A minibinder against an IS110 family transposase

The target is an IS110 family transposase from Bacillota, possibly a single domain of it: MVKRGSSQLRYTLINCCLPLIRFDMTFAAYYAKKRGEGKPHRVAITHVAKKLIRVIYALEKQDIDFNAQKFR

The starting binder has 89 residues: GPSLREGIEAFIDVVVALLVRSGVDVTPEIYRELRAAGGLEEEFDRLSPAERRAAVEERRERARKGSPAARREYLRKAAAVLRSVEKSL

Here is the predicted structure of the unmutated complex.
């Protein structure tokens, strides 16, 4: 039986941010910025997750618009 | 839209693509961590070390050289499932 729901996807999103903040300089810097503002770890990770969502939406839109203008 | 599993797999593909484009060496250990985040680590763990390296290299090549259509598809799938979680953050 496949479980469905935002809680499973939320868990995946949050935990995928851990490799991002460890290995990607941009996401690491964003995490560090939030921690420097005094935000606890869990809050800072949530901000990184929101940033990741925005990046994915931007890439989706850019790829659609960009591909409509090109042959390949 | 896509099933939850399809969306999670597409989302993991997006994360791999982001890491690769940032110049990160996505190792089998990093990839396994991403699979585990999605609850999909058992399939990967059943592979031999050589098979794990091959699977990871396939994903890295997909991130580097995947067709625009293929990239658009996994971005669309990832975005579709993420819309349901955005409001809970």
């Amino acid at each position: 039986m496949v479980k469905r729901g935002s809680s499973q996807l939320r868990y995946t999103l949050i935990n995928c941010c851990l490799p991002l903040i460890r290995f990607d300089m941009t996401f690491a810097a964003y995490y560090a910025k939030k921690r420097g503002e005094g935000k606890p770890h869990r809050v800072a990770i949530t901000h990184v997750a929101k940033k990741l969502i925005r990046v994915i939406y931007a890439l989706e839109k850019q790829d659609i618009d960009f591909n409509a203008q090109k042959f390949r | 839209g896509p099933s939850l599993r399809e969306g999670i797999e597409a989302f993991i593909d997006v994360v791999v693509a982001l890491l690769v484009r940032s110049g990160v060496d996505v190792t089998p250990e990093i990839y396994r961590e991403l699979r585990a985040a999605g609850g999909l680590e058992e399939e990967f763990d059943r592979l031999s070390p050589a098979e794990r390296r091959a699977a990871v290299e396939e994903r890295r090549e997909r991130a580097r050289k995947g067709s625009p259509a293929a990239r658009r598809e996994y971005l669309r799938k990832a975005a579709a499932v993420l819309r349901s979680v955005e409001k809970s953050l």

The site is almost entirely helical. The target offers hydrophobic side chains, including L9, L13, L20, F23, I53, I56 and Y57, along with charged ones such as R22, D24, E60 and D63. The binder meets them mainly with helices 1, 2 and 5. Every verdict on binding, like every structure, comes from computation and not from measurement. Each design makes one change to the running best, which at first is the starting binder.

Incorporating I30Q is predicted to reduce affinity sharply. The isoleucine, in helix 2, lies against the target's F23. Glutamine still reaches that ring, but its polar amide is probably a poorer partner for an aromatic surface. Contacts also shift elsewhere, with the binder's V15 and L34 leaving the target's L20 and C16. Isoleucine stays.

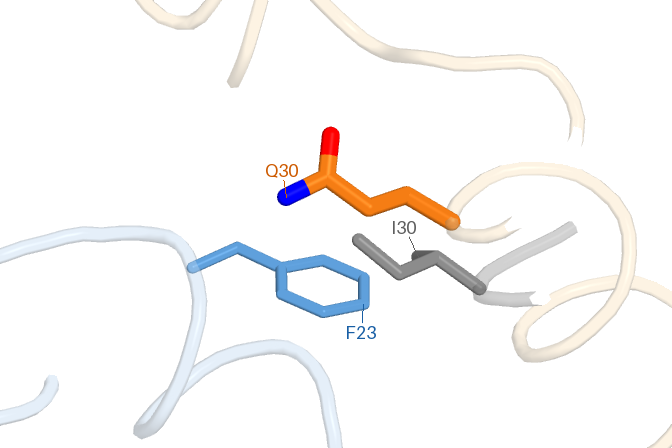
I30Q beside the target's F23, with the old side chain in gray, the new one in orange and target residues in blue. These views use one predicted model apiece and draw its polar contacts as dashes; only those that persist from model to model count as bonds in the text.

R72N underperforms the running best in the prediction. This helix 5 arginine rests against the target's N67, whereas asparagine hydrogen-bonds to the target's D63 instead. The new bond apparently does not make up for the loss of arginine's reach and positive charge near an acidic residue, and the change is dropped.

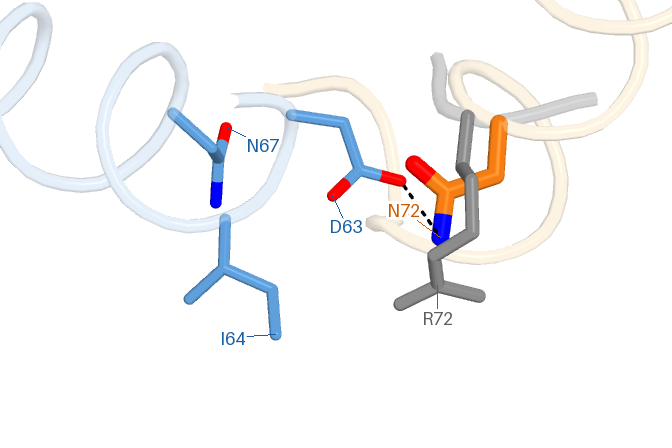
R72N with the target's D63, I64 and N67.

Modelled binding after A78G deteriorates greatly. The alanine only grazes the target's I56, and glycine makes no lasting contact at all. So small a contact hardly explains the loss. Glycine's flexibility may unsettle helix 5, and contacts do rearrange in helices 1 and 2 as well. Alanine is kept.

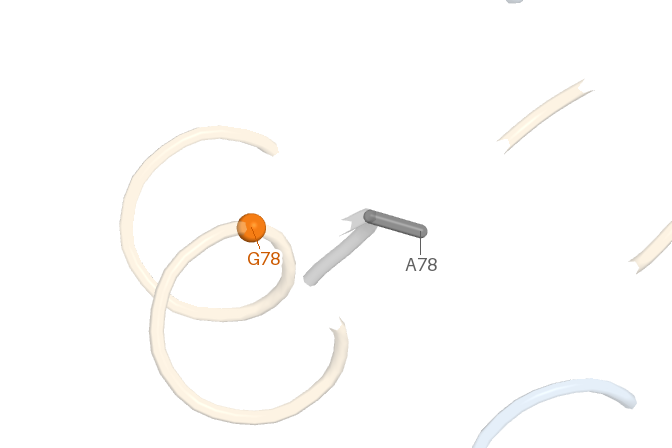
A78G, with the old binder laid onto the new pose and no target residue near enough to draw.

Incorporating L82A is expected to boost affinity. Leucine reaches from helix 5 to the target's L13, I53 and I56, while alanine touches I53 and Y57. The binder's A78 now sits against I56, and its V15 and L18 gain the target's C16 and F27, although its F11 loses C16 and L52. The smaller side chain plausibly lets the helices settle better against the target. This design becomes the running best.

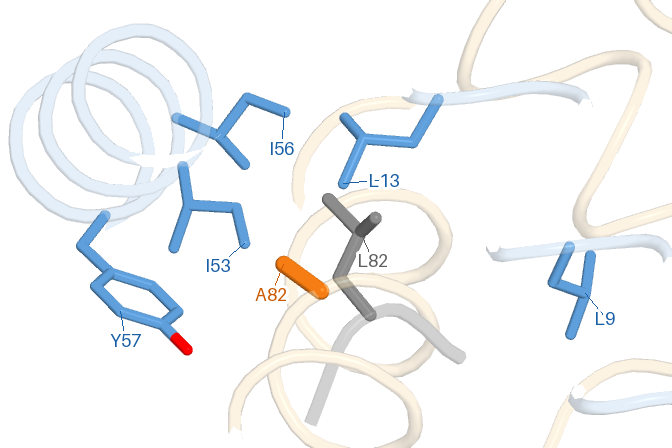
L82A among the target's L9, L13, I53, I56 and Y57.

V81L roughly matches the running best in computed binding. Both side chains extend from helix 5 to the target's L9, and the extra carbon finds no new partner. Valine remains.

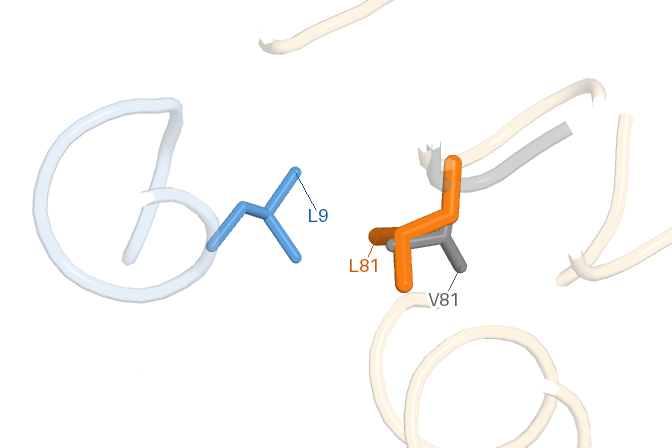
V81L next to the target's L9.

Predicted binding after I30R weakens. Arginine keeps the contact with the target's F23, but the binder's V15 and L34 lose the target's C16, and its L18 trades the target's F27 for L59. Together with the glutamine result, this suggests that position 30 needs a hydrophobic side chain and that merely reaching the ring is not enough. The change is set aside.

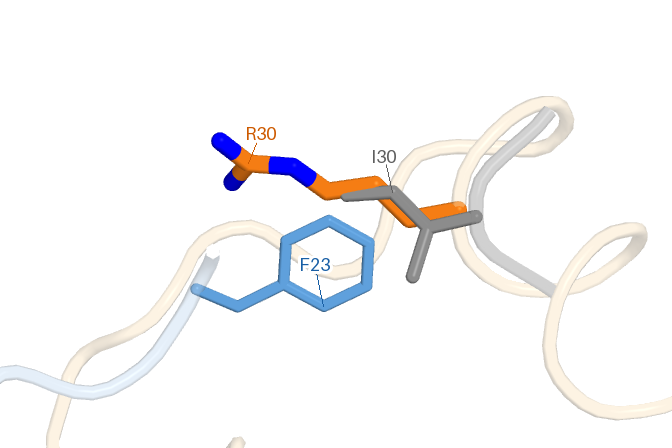
I30R beside the target's F23.

Incorporating P68D is predicted to leave affinity about the same. The helix 5 proline only brushes the target's D63 and F66, and aspartate forms a salt bridge with the target's K70. At the rim of an interface, water competes for both charges, which may be why the pair brings no clear gain. Proline stays.

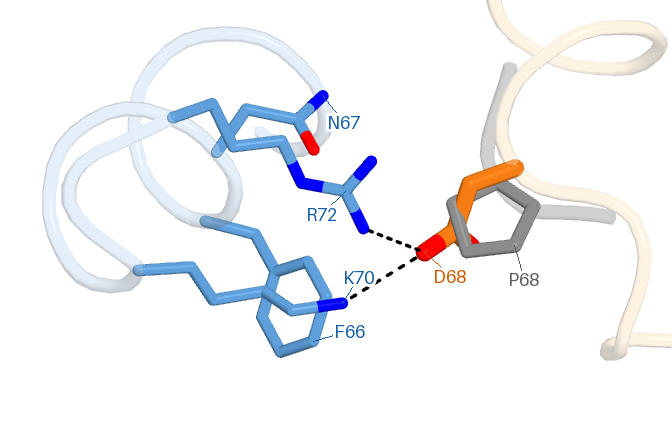
P68D with the target's F66, N67, K70 and R72.

A82R falls far below the running best in the model. Arginine keeps alanine's contacts with the target's I53 and Y57, and adds I56 and a salt bridge to E60. However, the binder's R83 no longer lies against Y57, and its E86 loses both its contact and its hydrogen bond with that tyrosine. A long side chain seems to crowd this spot, consistent with alanine's advantage over leucine. Alanine is retained.

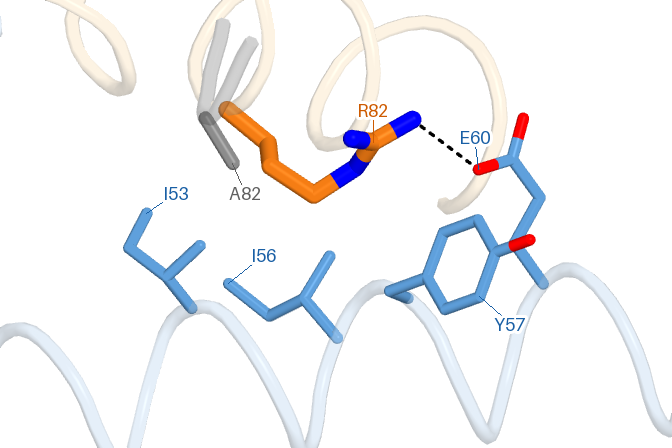
A82R among the target's I53, I56, Y57 and E60.

Computed binding after A37P remains comparable. The helix 2 alanine makes a backbone hydrogen bond to the target's T12 and touches N15 and C16. Proline lacks that bond and lies against Y11, T12 and N15, so the bond appears replaceable. The running best is unchanged.

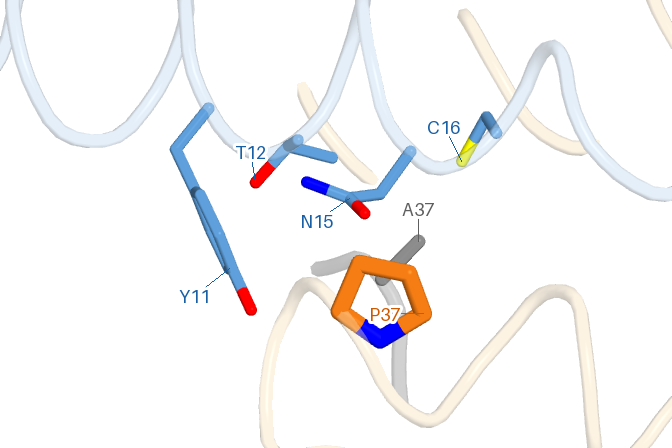
A37P with the target's Y11, T12, N15 and C16.

Incorporating S22E is not expected to alter affinity appreciably. The helix 1 serine hydrogen-bonds to D24 in a target loop, and glutamate instead places a negative charge beside that aspartate. The lack of a clear penalty suggests an exposed spot where water screens the repulsion. Serine stays.

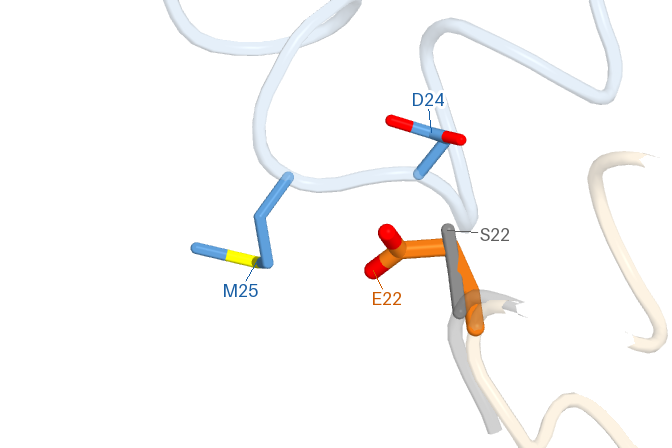
S22E near the target's D24 and M25.

E58F is level with the running best in the prediction. Neither side chain at this helix 4 position has a steady contact with the target, so the aromatic ring has nothing there to grip. The change is not kept.

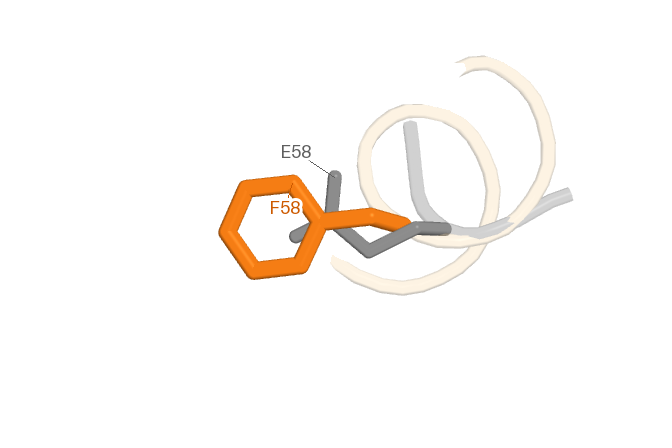
E58F, with no target residue near enough to draw.

Modelled binding after A37G stays much the same. Glycine gives up alanine's contacts with the target's N15 and C16, and the backbone hydrogen bond moves from T12 to N15. The methyl group seems to contribute little, but removing it gains nothing, and alanine remains.

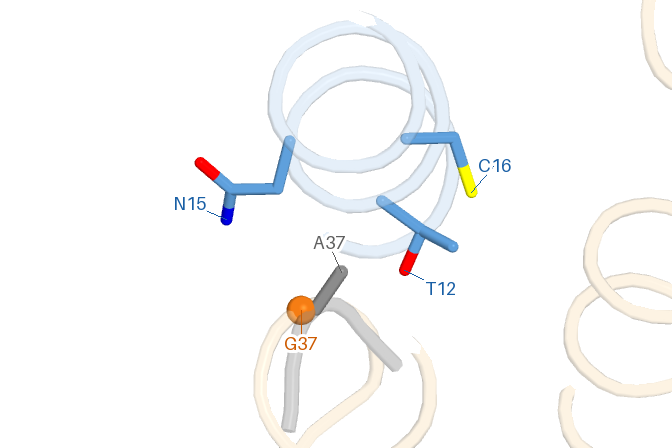
A37G with the target's T12, N15 and C16.

Incorporating E86K is predicted to make little difference to affinity. The helix 5 glutamate touches the target's I53 and Y57 and hydrogen-bonds to the tyrosine, while lysine keeps only I53. These contacts with Y57 thus look dispensable, and their loss is unlikely to explain the A82R result alone. Glutamate stays.

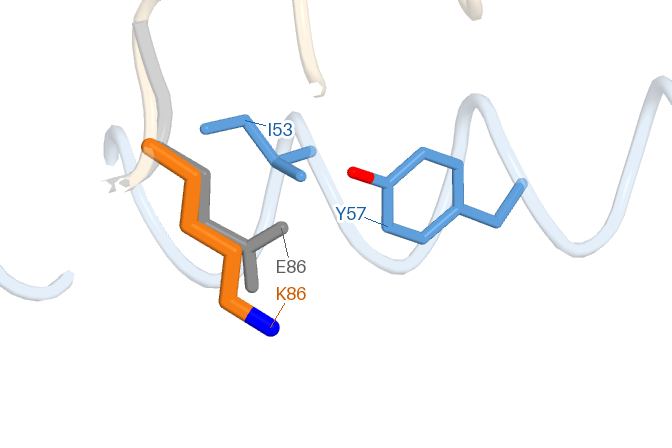
E86K beside the target's I53 and Y57.

F11R trails the running best by a wide margin in predicted binding. Phenylalanine projects from helix 1 onto the target's T12, L13 and I56. With arginine, the binder has no reliable placement on the target, so its new contacts cannot be read. Burying a charge in this largely hydrophobic patch is the likely problem, and the change is rejected.

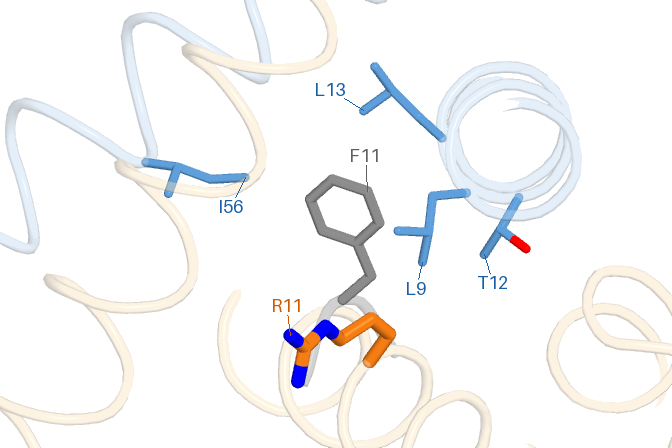
F11R laid onto the earlier design's pose, with the target's L9, T12, L13 and I56.

Computed binding after A37V deteriorates. Valine touches the target's T12, N15 and C16 but lacks alanine's backbone hydrogen bond, and the binder's L34 loses C16. Proline incurs both losses without a penalty, so they do not explain the result. Valine's branching next to the backbone may simply fit poorly here. Alanine is kept.

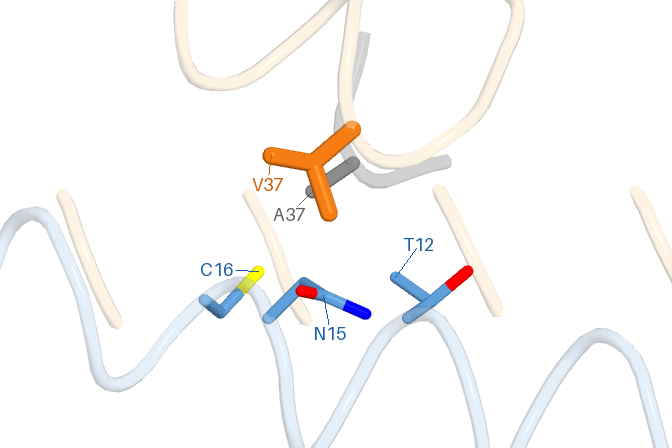
A37V with the target's T12, N15 and C16.

Incorporating I8L is expected to reduce affinity. The helix 1 isoleucine only skims the target's L9 and T12, whereas leucine meets Q8, L9 and T12 more fully. The binder's F11 regains the target's C16 and L52, and its A78 leaves I56. This partly reverses the rearrangement seen with L82A, which may account for the decline. Isoleucine stays.

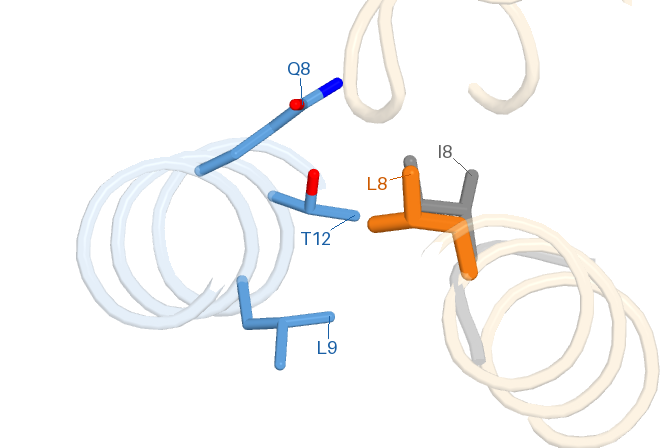
I8L with the target's Q8, L9 and T12.

F11L outperforms the running best in the model. Leucine keeps phenylalanine's contacts with the target's T12 and L13 but not with I56, which the binder's V14 also leaves. In return, the binder's I8 gains the target's T12 and its L75 gains E60. Unlike arginine, leucine keeps the patch hydrophobic, and its smaller size may allow a better fit. This design, which also carries L82A, becomes the running best.

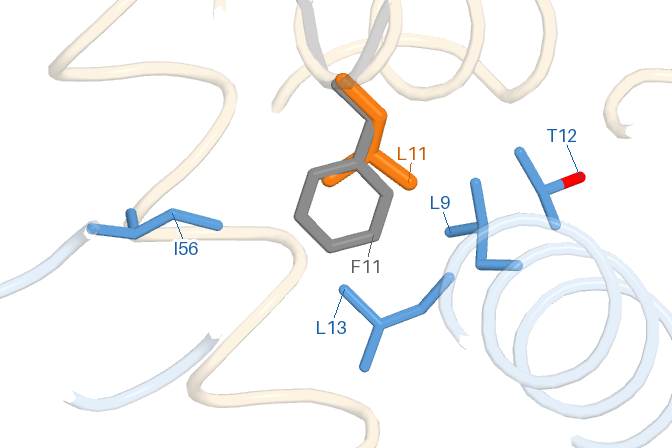
F11L among the target's L9, T12, L13 and I56.

Predicted binding after V14F remains comparable. The helix 1 valine makes only glancing contact with the target's L52, I56 and L59, while phenylalanine lies against all three and V55. Meanwhile, the binder's I8, L18 and L75 lose the target's T12, V55 and E60, respectively. Gains and losses may cancel, and valine is retained.

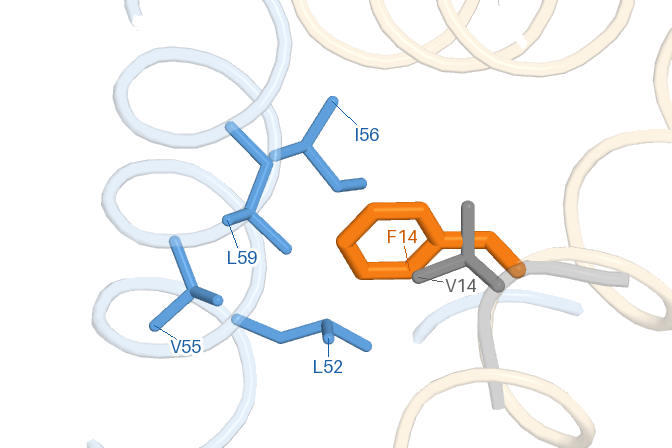
V14F with the target's L52, V55, I56 and L59.

Incorporating V81I is predicted to leave affinity essentially unchanged. Isoleucine touches the target's L9 just as valine and leucine do, though the binder's I8 loses the target's T12. These aliphatic side chains seem interchangeable here, and valine stays.

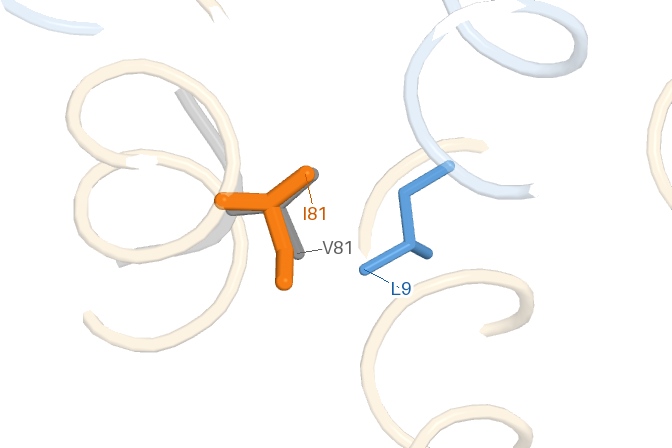
V81I next to the target's L9.

The best design overall carries L82A and F11L, and is predicted to bind far better than the starting binder, with a confidently modelled interface: GPSLREGIEALIDVVVALLVRSGVDVTPEIYRELRAAGGLEEEFDRLSPAERRAAVEERRERARKGSPAARREYLRKAAAVARSVEKSL

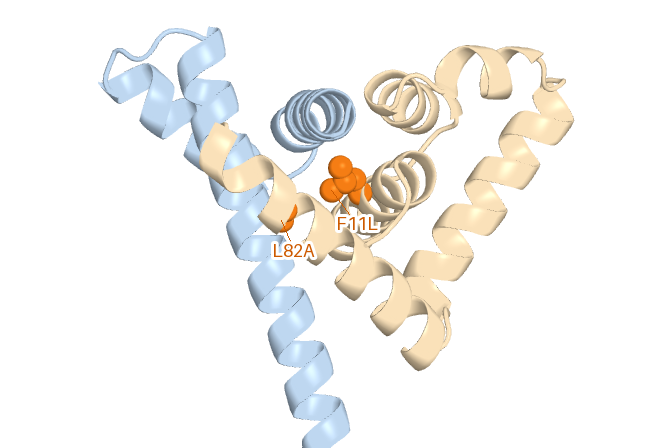
The final complex, with the target in pale blue, the binder in pale orange and the side chains that differ from the start as orange spheres.

For this target, the predictions favor hydrophobic side chains of modest size at the heart of the interface. On the binder, that means leucine at 11 against the target's T12 and L13, alanine at 82 against I53 and Y57, and isoleucine at 30 against F23. They also favor alanine over glycine at 78, beside the target's I56, isoleucine over leucine at 8, and arginine over asparagine at 72, near the target's D63 and N67. There is more freedom at binder positions 14, 22, 58, 68, 81 and 86, and position 37 accepts alanine, glycine or proline but fares worse with valine. The predictions argue against arginine at 11 or 82, polar side chains at 30, and adding bulk merely to make more contacts.